# Mutations in a nanobody designed against a DUF6894 domain

The target was a DUF6894 domain-containing protein from Aurantimonadaceae.

Target sequence: MARYFFDVQDGPDFVKDEDGHDCAAISDVRIAAMKALPAMIGARIPDGDGYRVSVIVRDDEDHAIYRASLTLESTWLSNRDGQ

Starting nanobody, numbered sequentially along the chain: QVQLQESGGGLVQAGGSLRLSCKASGITLKSYKMTWYRQAPGKERELVALIDRFGRTDTVDSVKGRFTISRDNVQNTVYLEMNNLKPEDTAVYYCNAVSYFTDKQYWGQGTQVTVSS

Backbone model:
């Protein structure tokens, strides 16, 4: 068991994890981060054509050891105004 | 030693207002999905309102437009502002915190809200 801290960057908003979570194995860190990312986005529709949320995991010595991100990018493919 | 402490319940006349508070210790509420539940006598516990770690809120249809969930990160407290209360809103109201990264949940002890005719 080791304790890990899951910080979140949601666009300009940053939330530091001061509580921490115990994980039995380091592979659980990846699973927890990957599972949480879709839940954090939910049904949100971003204002622009890009959106990114990242989980940054620190160990108990305050070292960043893992990062996972979800990025949403969109663009219109029709040239309706330029013709 | 995580604790969630609800307060602000009581007896109120129909049409009245109450503001419930859920103060946390041992966790930073901003990092959790926070939910208010209620349970009326003889009924199942039901979701009332939630606020996620990014401040997005949702409320059940029966209270939409009357109840508002909010969070004060400085006070580490979640609120439920209840307006235009009805006798059907009579219940014990519970605060709940759910981790995004594990299956851990925390519950408060509940606060009684009684709305008289």
């Amino acid at each position: 068991m080791a304790r890990y801290f899951f910080d979140v960057q949601d666009g300009p908003d940053f939330v530091k994890d001061e509580d921490g979570h115990d994980c039995a194995a380091i592979s659980d860190v990846r699973i927890a981060a990957m599972k949480a990312l879709p839940a954090m986005i939910g049904a949100r529709i971003p204002d622009g054509d890009g959106y990114r949320v990242s989980v940054i995991v620190r160990d108990d010595e305050d070292h960043a050891i893992y990062r996972a991100s979800l990025t949403l990018e969109s663009t219109w493919l029709s040239n309706r105004d330029g013709q | 030693q995580v604790q969630l402490q609800e307060s602000g319940g009581g007896l109120v006349q129909a049409g009245g207002s109450l503001r419930l508070s859920c103060k946390a210790s041992g966790i930073t509420l901003k990092s959790y999905k926070m939910t208010w539940y209620r349970q009326a006598p003889g009924k199942e516990r039901e979701l009332v309102a939630l606020i996620d770690r990014f401040g997005r809120t949702d409320t059940v249809d029966s209270v939409k437009g009357r109840f508002t969930i909010s969070r004060d990160n400085v006070q580490n407290t979640v609120y439920l502002e209840m307006n235009n209360l009805k006798p059907e809103d009579t219940a014990v109201y519970y605060c709940n915190a759910v981790s995004y990264f594990t299956d851990k949940q925390y519950w408060g002890q509940g606060t009684q809200v009684t709305v008289s005719s």

All structures, and all gains, losses and ties in affinity, were computed rather than measured.

## Round 1: S31R and T102S

The binder's S31, in CDR1, grazed target V15 and K16, while T102, in CDR3, rested against target H21. The predictions pointed to a probable loss in affinity for the pair. No reliable pose emerged, so neither mutation could be singled out, and the starting design remained the running best.

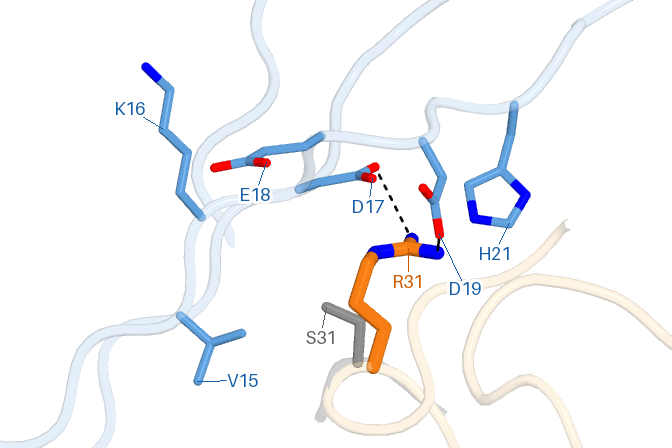
S31R near target V15 to D19 and H21, with the old side chain gray, the new one orange and target residues blue. Dashes in these pictures mark polar contacts in a single prediction; the text counts only contacts that most of the models share.

## Round 2: S31R and R53Y

S31R was next combined with R53Y in CDR2, where the arginine lay against target V8 and M40. This variant gave a predicted gain and became the running best.

R31 hydrogen-bonded to the backbone of target F6, contacted V15 and D17, and formed a salt bridge with D17. Y53 kept both earlier contacts and added target V15, although binder F101 lost target A32. Arginine's reach and tyrosine's fit to a nonpolar surface could each have contributed.

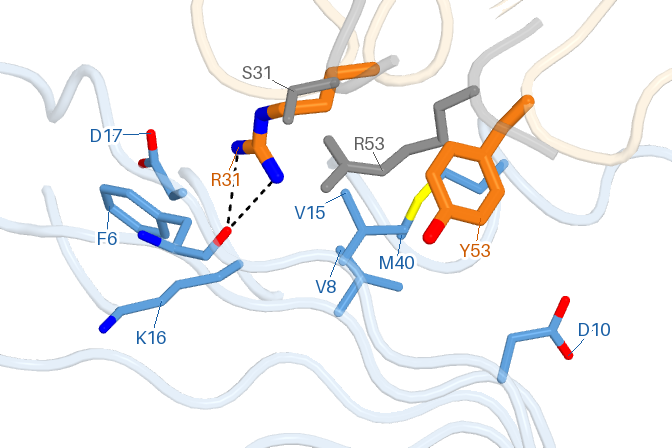
R53Y and S31R with target F6, V8, V15, D17 and M40.

## Round 3: Y100L and T102S

Both mutations fell in CDR3, where Y100 lay on the target's helical A39 and M40 and T102 met target H21. Against the running best, the computed outcome was a large loss. The model found no dependable pose. Leucine may have covered the helix less well than a flat ring, but its effect was confounded with the serine's.

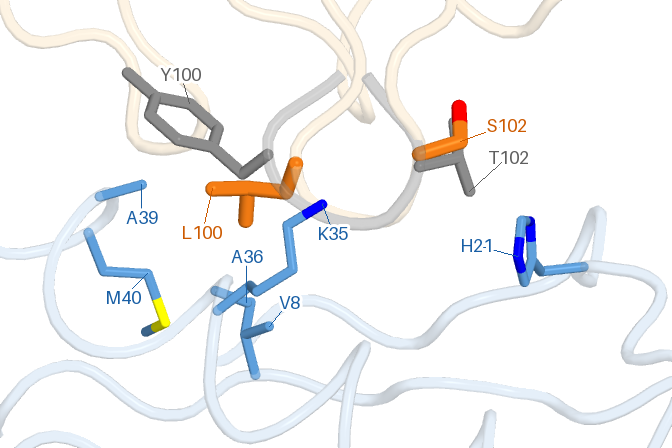
Y100L and T102S beside target H21, K35, A39 and M40.

## Round 4: Y53I and F101H

The binder's Y53 contacted target V8, V15 and M40, and F101 sat among target F6, A36, M40 and V55. Together, the mutations appeared to leave predicted affinity far lower, with no credible pose. A polar histidine would plausibly suit that hydrophobic site poorly, though the branched isoleucine could also have been responsible.

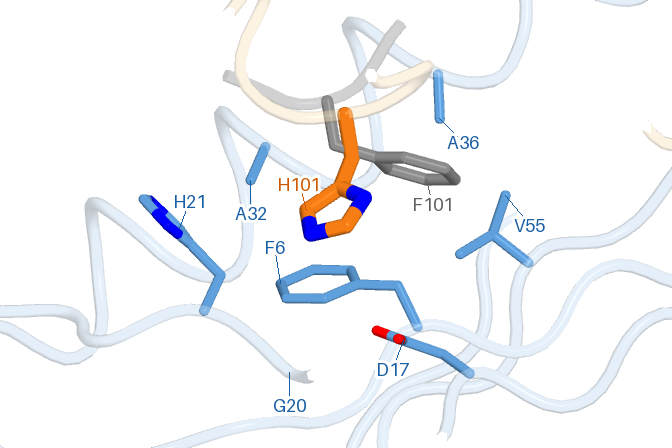
F101H among target F6, H21, A32, A36 and V55.

## Round 5: D52R and T102L

D52, in CDR2, only brushed target M40, and T102 lay against target H21. The pair seemed to diminish modelled affinity. R52 reached target G42 and L102 kept H21, but binder D103 lost its salt bridge to target K35. That loss may have been the cost, perhaps because a bulkier neighbour disturbed D103.

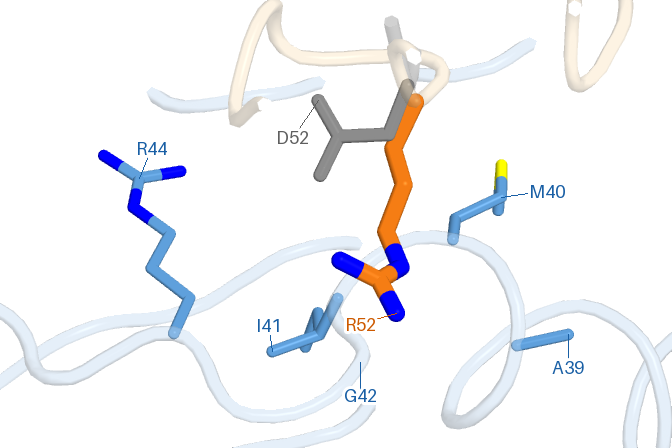
D52R beside target A39 to G42 and R44.

## Round 6: D52I and Y100M

These mutations replaced D52, at the edge of target M40, and Y100, which covered target A39 and M40. The computed result was a probable loss. I52 made no lasting contact, and M100 kept both of the tyrosine's partners. The contacts did not explain the decline.

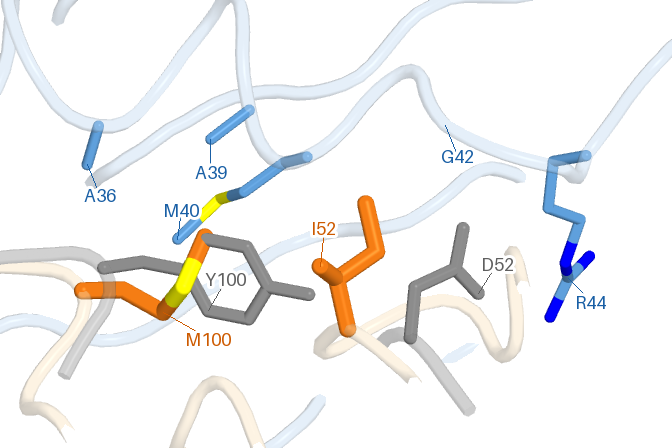
Y100M and D52I with target A36, A39, M40, G42 and R44.

## Round 7: R31N

The binder's R31 bonded to the backbone of target F6, touched V15 and paired with D17. Asparagine gave approximate parity in predicted affinity and was not carried forward.

N31 hydrogen-bonded instead to the backbone of target K16 and E18. New salt bridges joined binder K30 to target E18 and binder R56 to target D10. These probably compensated, suggesting that this acidic region could be engaged in more than one way.

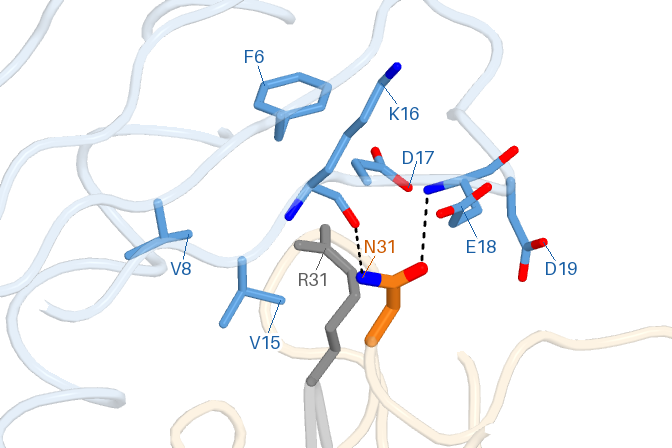
R31N with target F6, V8 and V15 to D19.

## Round 8: Y53K

Lysine alone replaced the tyrosine lying on target V8, V15 and M40. Relative to the running best, the predicted outcome was a large loss, and the binder could not be placed reliably. A slender, charged chain was presumably a poor substitute on this nonpolar patch. Charge may not have been the whole reason, since the starting arginine had been accommodated there.

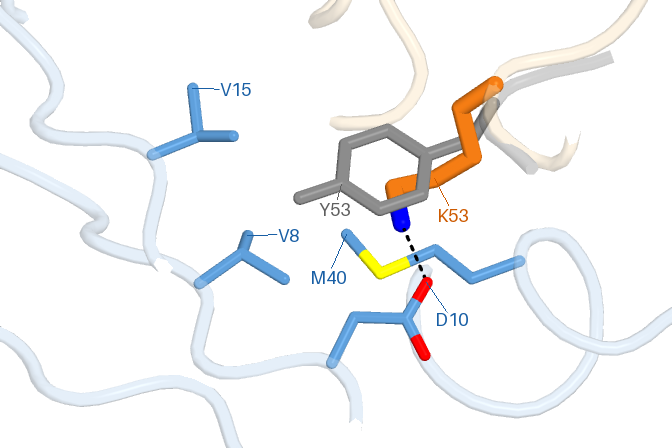
Y53K facing target V8, D10, V15 and M40.

## Round 9: D52N

This mutation removed the charge from a binder residue that scarcely met target M40. It appeared to leave predicted affinity about where it was, and D52 was retained. N52 made the same marginal contact, implying that the charge mattered little.

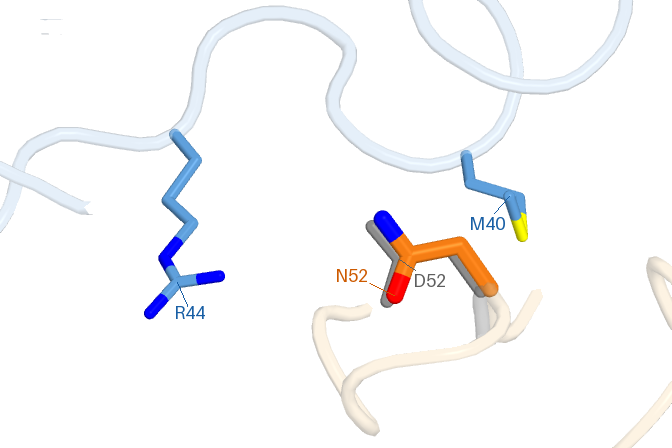
D52N near target M40 and R44.

## Round 10: T102K

The binder's T102, which rested on target H21, became lysine. This seemed to diminish computed affinity sharply, and no trustworthy pose was obtained. A long, positive side chain may have been crowded there or repelled by the nearby target K35.

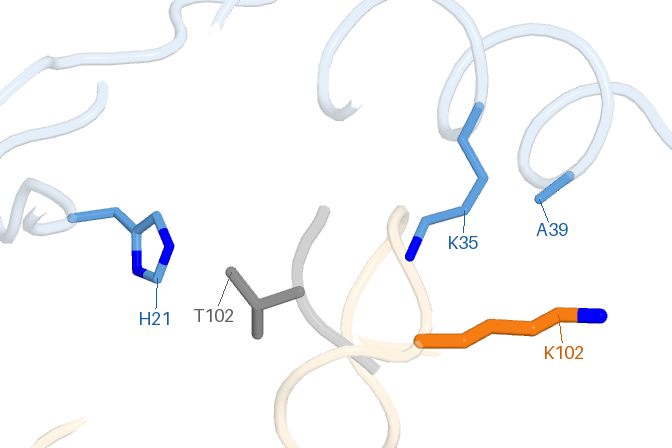
T102K laid onto the earlier design's pose, with target H21, K35 and A39.

## Round 11: Y53E and Y100L

Two binder tyrosines were replaced: Y53, on target V8, V15 and M40, and Y100, on target A39 and M40. The predictions indicated a large loss, without a settled pose. Glutamate would bring an acid to a nonpolar patch close to target D10. However, Y100L had also featured in the decline of round 3, so either mutation could have been responsible.

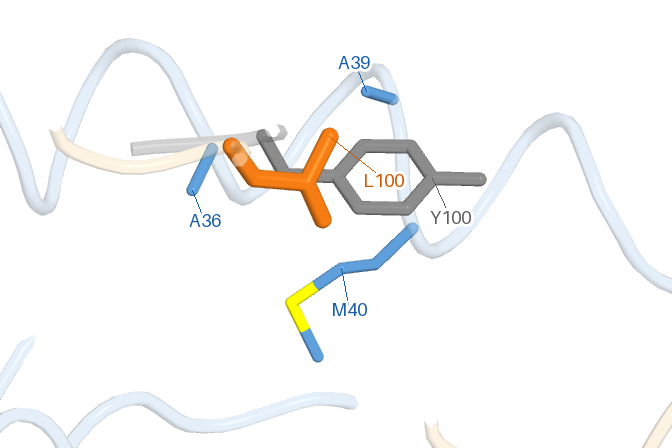
Y100L over target A36, A39 and M40.

## Round 12: D52Y

A large aromatic residue replaced the aspartate that skimmed target M40. The variant gave roughly equal predicted affinity and was not adopted. Y52 only grazed target A39, M40 and G42, while binder F54 gained target R44 and binder Y100 gained target A36. Position 52 apparently had room for a ring but little for it to grip.

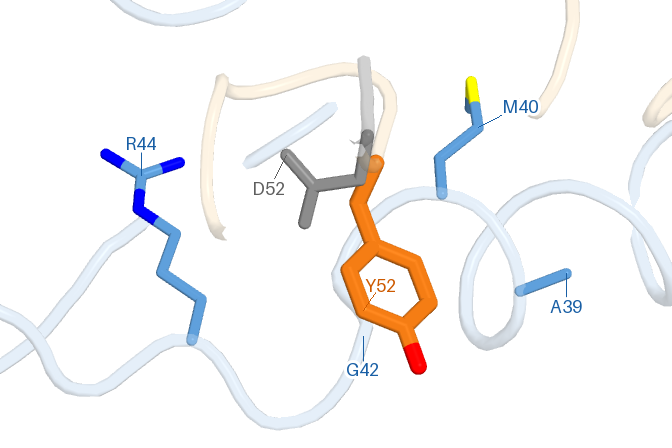
D52Y alongside target A39, M40, G42 and R44.

## Round 13: R31V and F101A

R31 engaged target F6, V15 and D17, while F101 nestled against target F6, A36, M40 and V55. The computed outcome against the running best was a large loss, with no convincing pose. Valine could offer no side-chain hydrogen bonds, and alanine would leave the hydrophobic site largely empty. Either deficit might have sufficed.

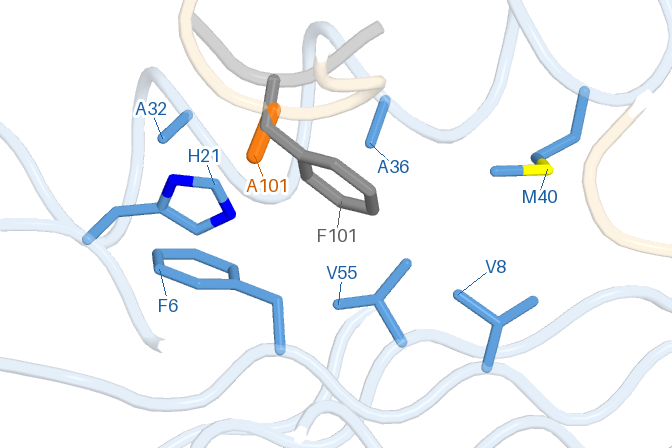
F101A with target F6, V8, H21, A32, A36, M40 and V55.

## Round 14: K30R

The binder's K30, in CDR1, lay against target V15. Arginine appeared to leave predicted affinity higher, and this variant became the running best. R30 touched the same valine and gained no partner, so the contacts left the improvement unexplained.

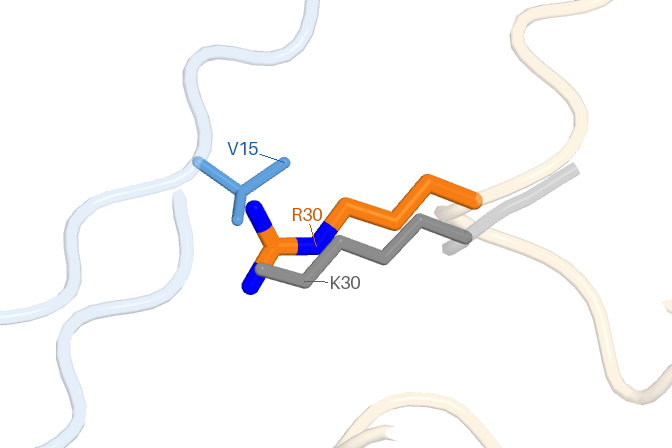
K30R beside target V15.

## Round 15: I27P and Y53A

I27, in CDR1, lightly touched target D19, whereas Y53 spanned target V8, V15 and M40. The pair seemed to reduce modelled affinity greatly.

P27 still brushed D19, but A53 only grazed V15, and the pose shifted. Binder F54 moved from target M40, I41 and V53 to V8, D13 and V15. It may have been filling space vacated by the tyrosine, although an effect of proline on CDR1 could not be excluded.

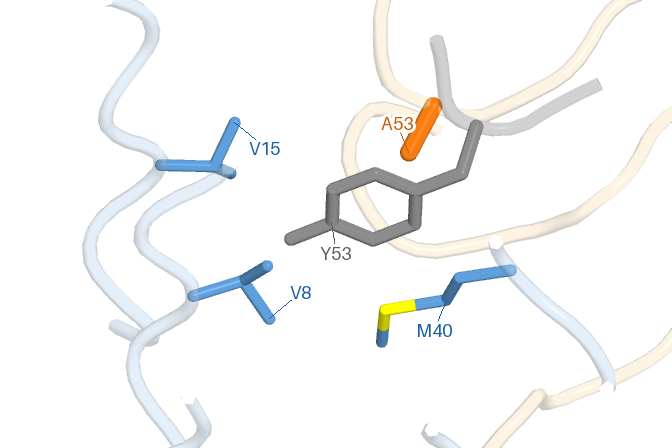
Y53A with target V8, V15 and M40.

## Round 16: T28D and R31K

In CDR1, T28 hydrogen-bonded to target D19 through both backbone and side chain, and R31 engaged target F6, V15 and D17. The prediction was a probable loss in affinity.

D28 placed a negative charge near target D19. K31 touched target D17 and bonded to the backbone of G20, but lacked arginine's salt bridge and bond to F6. Binder R30 also lost target V15, and binder F54 lost target I41 and V53. Repulsion and the poorer polar network were both plausible causes.

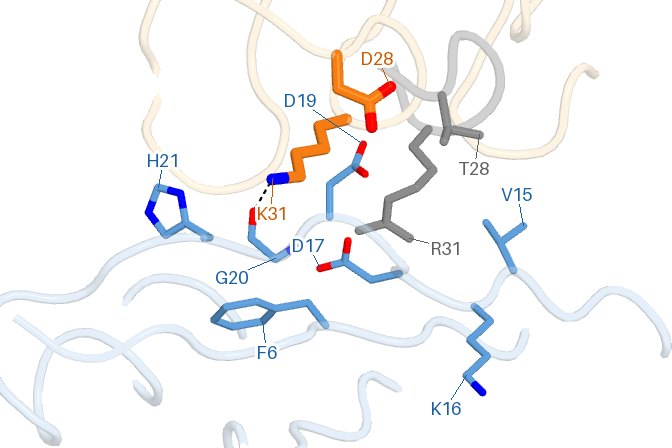
R31K and T28D with target F6, V15, D17, D19 and G20.

## Round 17: T28P and Y53L

The mutations replaced T28, hydrogen-bonded to target D19, and Y53, on target V8, V15 and M40. This variant gave a large predicted gain and became the running best.

P28 rested on target D19, and L53 contacted only target V8. Binder R30 formed a salt bridge with D19, and R31 also met D19, both giving up target V15. Binder F54 gained target V8 and lost I41. Proline may have set CDR1 in a shape that brought the arginines to D19, while leucine may have made room for F54. Neither mutation was tested alone.

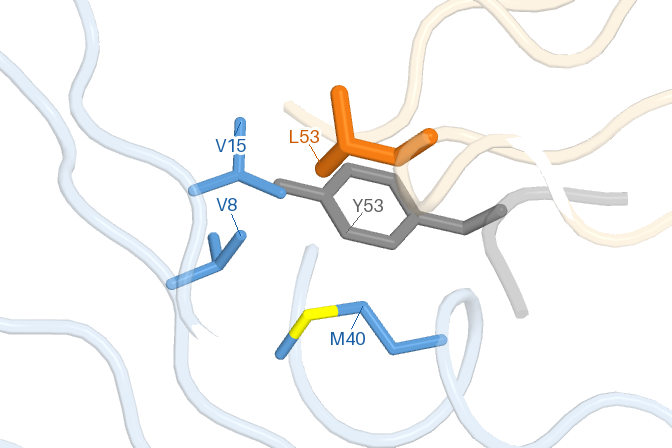
Y53L with target V8, V15 and M40.

## Round 18: Y32F and T102S

By this stage, Y32 in CDR1 had no persistent target contact, and T102 bonded through its backbone to target K35. Compared with the running best, the predicted outcome was a tie, and the mutations were not kept.

F32 likewise made no steady contact, and S102 preserved the backbone bond, although binder F101 lost target A32. Serine's effect may therefore have depended on context, since it had accompanied losses in rounds 1 and 3.

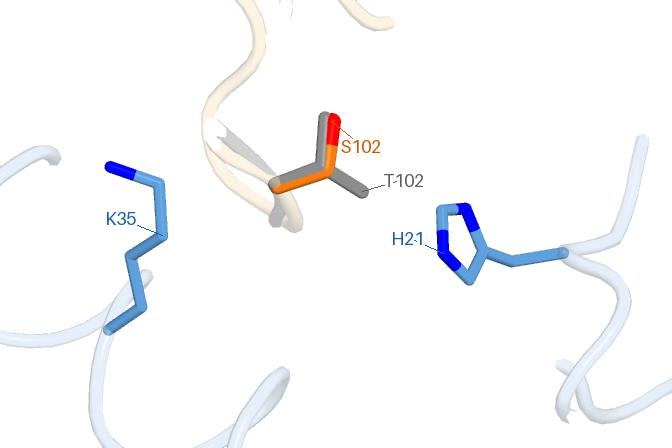
T102S beside target H21 and K35.

## The final design

The best design came from round 17 and carried T28P, K30R, S31R and R53L. It was predicted to bind far better than the starting nanobody, with a confidently modelled interface.

Final sequence: QVQLQESGGGLVQAGGSLRLSCKASGIPLRRYKMTWYRQAPGKERELVALIDLFGRTDTVDSVKGRFTISRDNVQNTVYLEMNNLKPEDTAVYYCNAVSYFTDKQYWGQGTQVTVSS

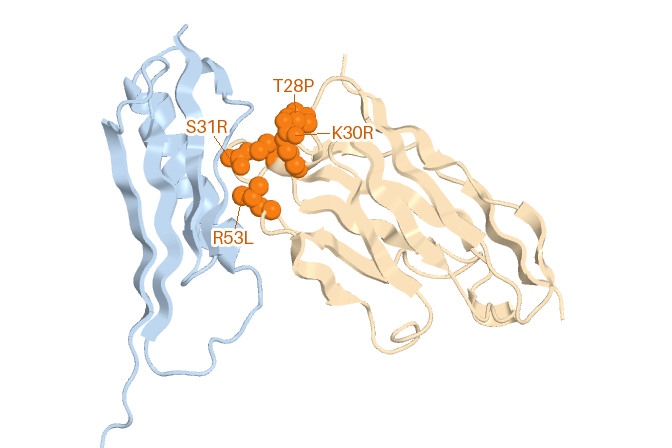
The final complex, with the target pale blue, the binder pale orange and side chains that differ from the start as orange spheres.

## What the predictions favor

At the target's acidic loop, the predictions favor a CDR1 with P28 against D19, R30 paired with D19, and R31 paired with D17 and bonded to the backbone of F6. Asparagine was a comparable alternative at binder position 31.

On the target's strands, they favor hydrophobic bulk from CDR2, with L53 on V8 and F54 across V8 to D10, D13, V15 and M40. Binder R56 adds salt bridges to target D10 and D13, despite lying near target R44. Binder position 52 offered little to gain.

Along the target's helix, they favor keeping CDR3 intact: Y100 on A36, A39 and M40, F101 among F6, H21, A32 and A36, a small residue at 102 whose backbone bonds to K35, and D103 paired with K35. Binder F54, R56 and D103 were never mutated, so the case for them rests on contacts alone.

The clearest mutations to avoid are lysine at binder position 53 or 102, each a large predicted loss on its own. An acid at 28, alanine or glutamate at 53, and replacement of Y100 or F101 also look unfavorable, though these were tested only alongside other mutations.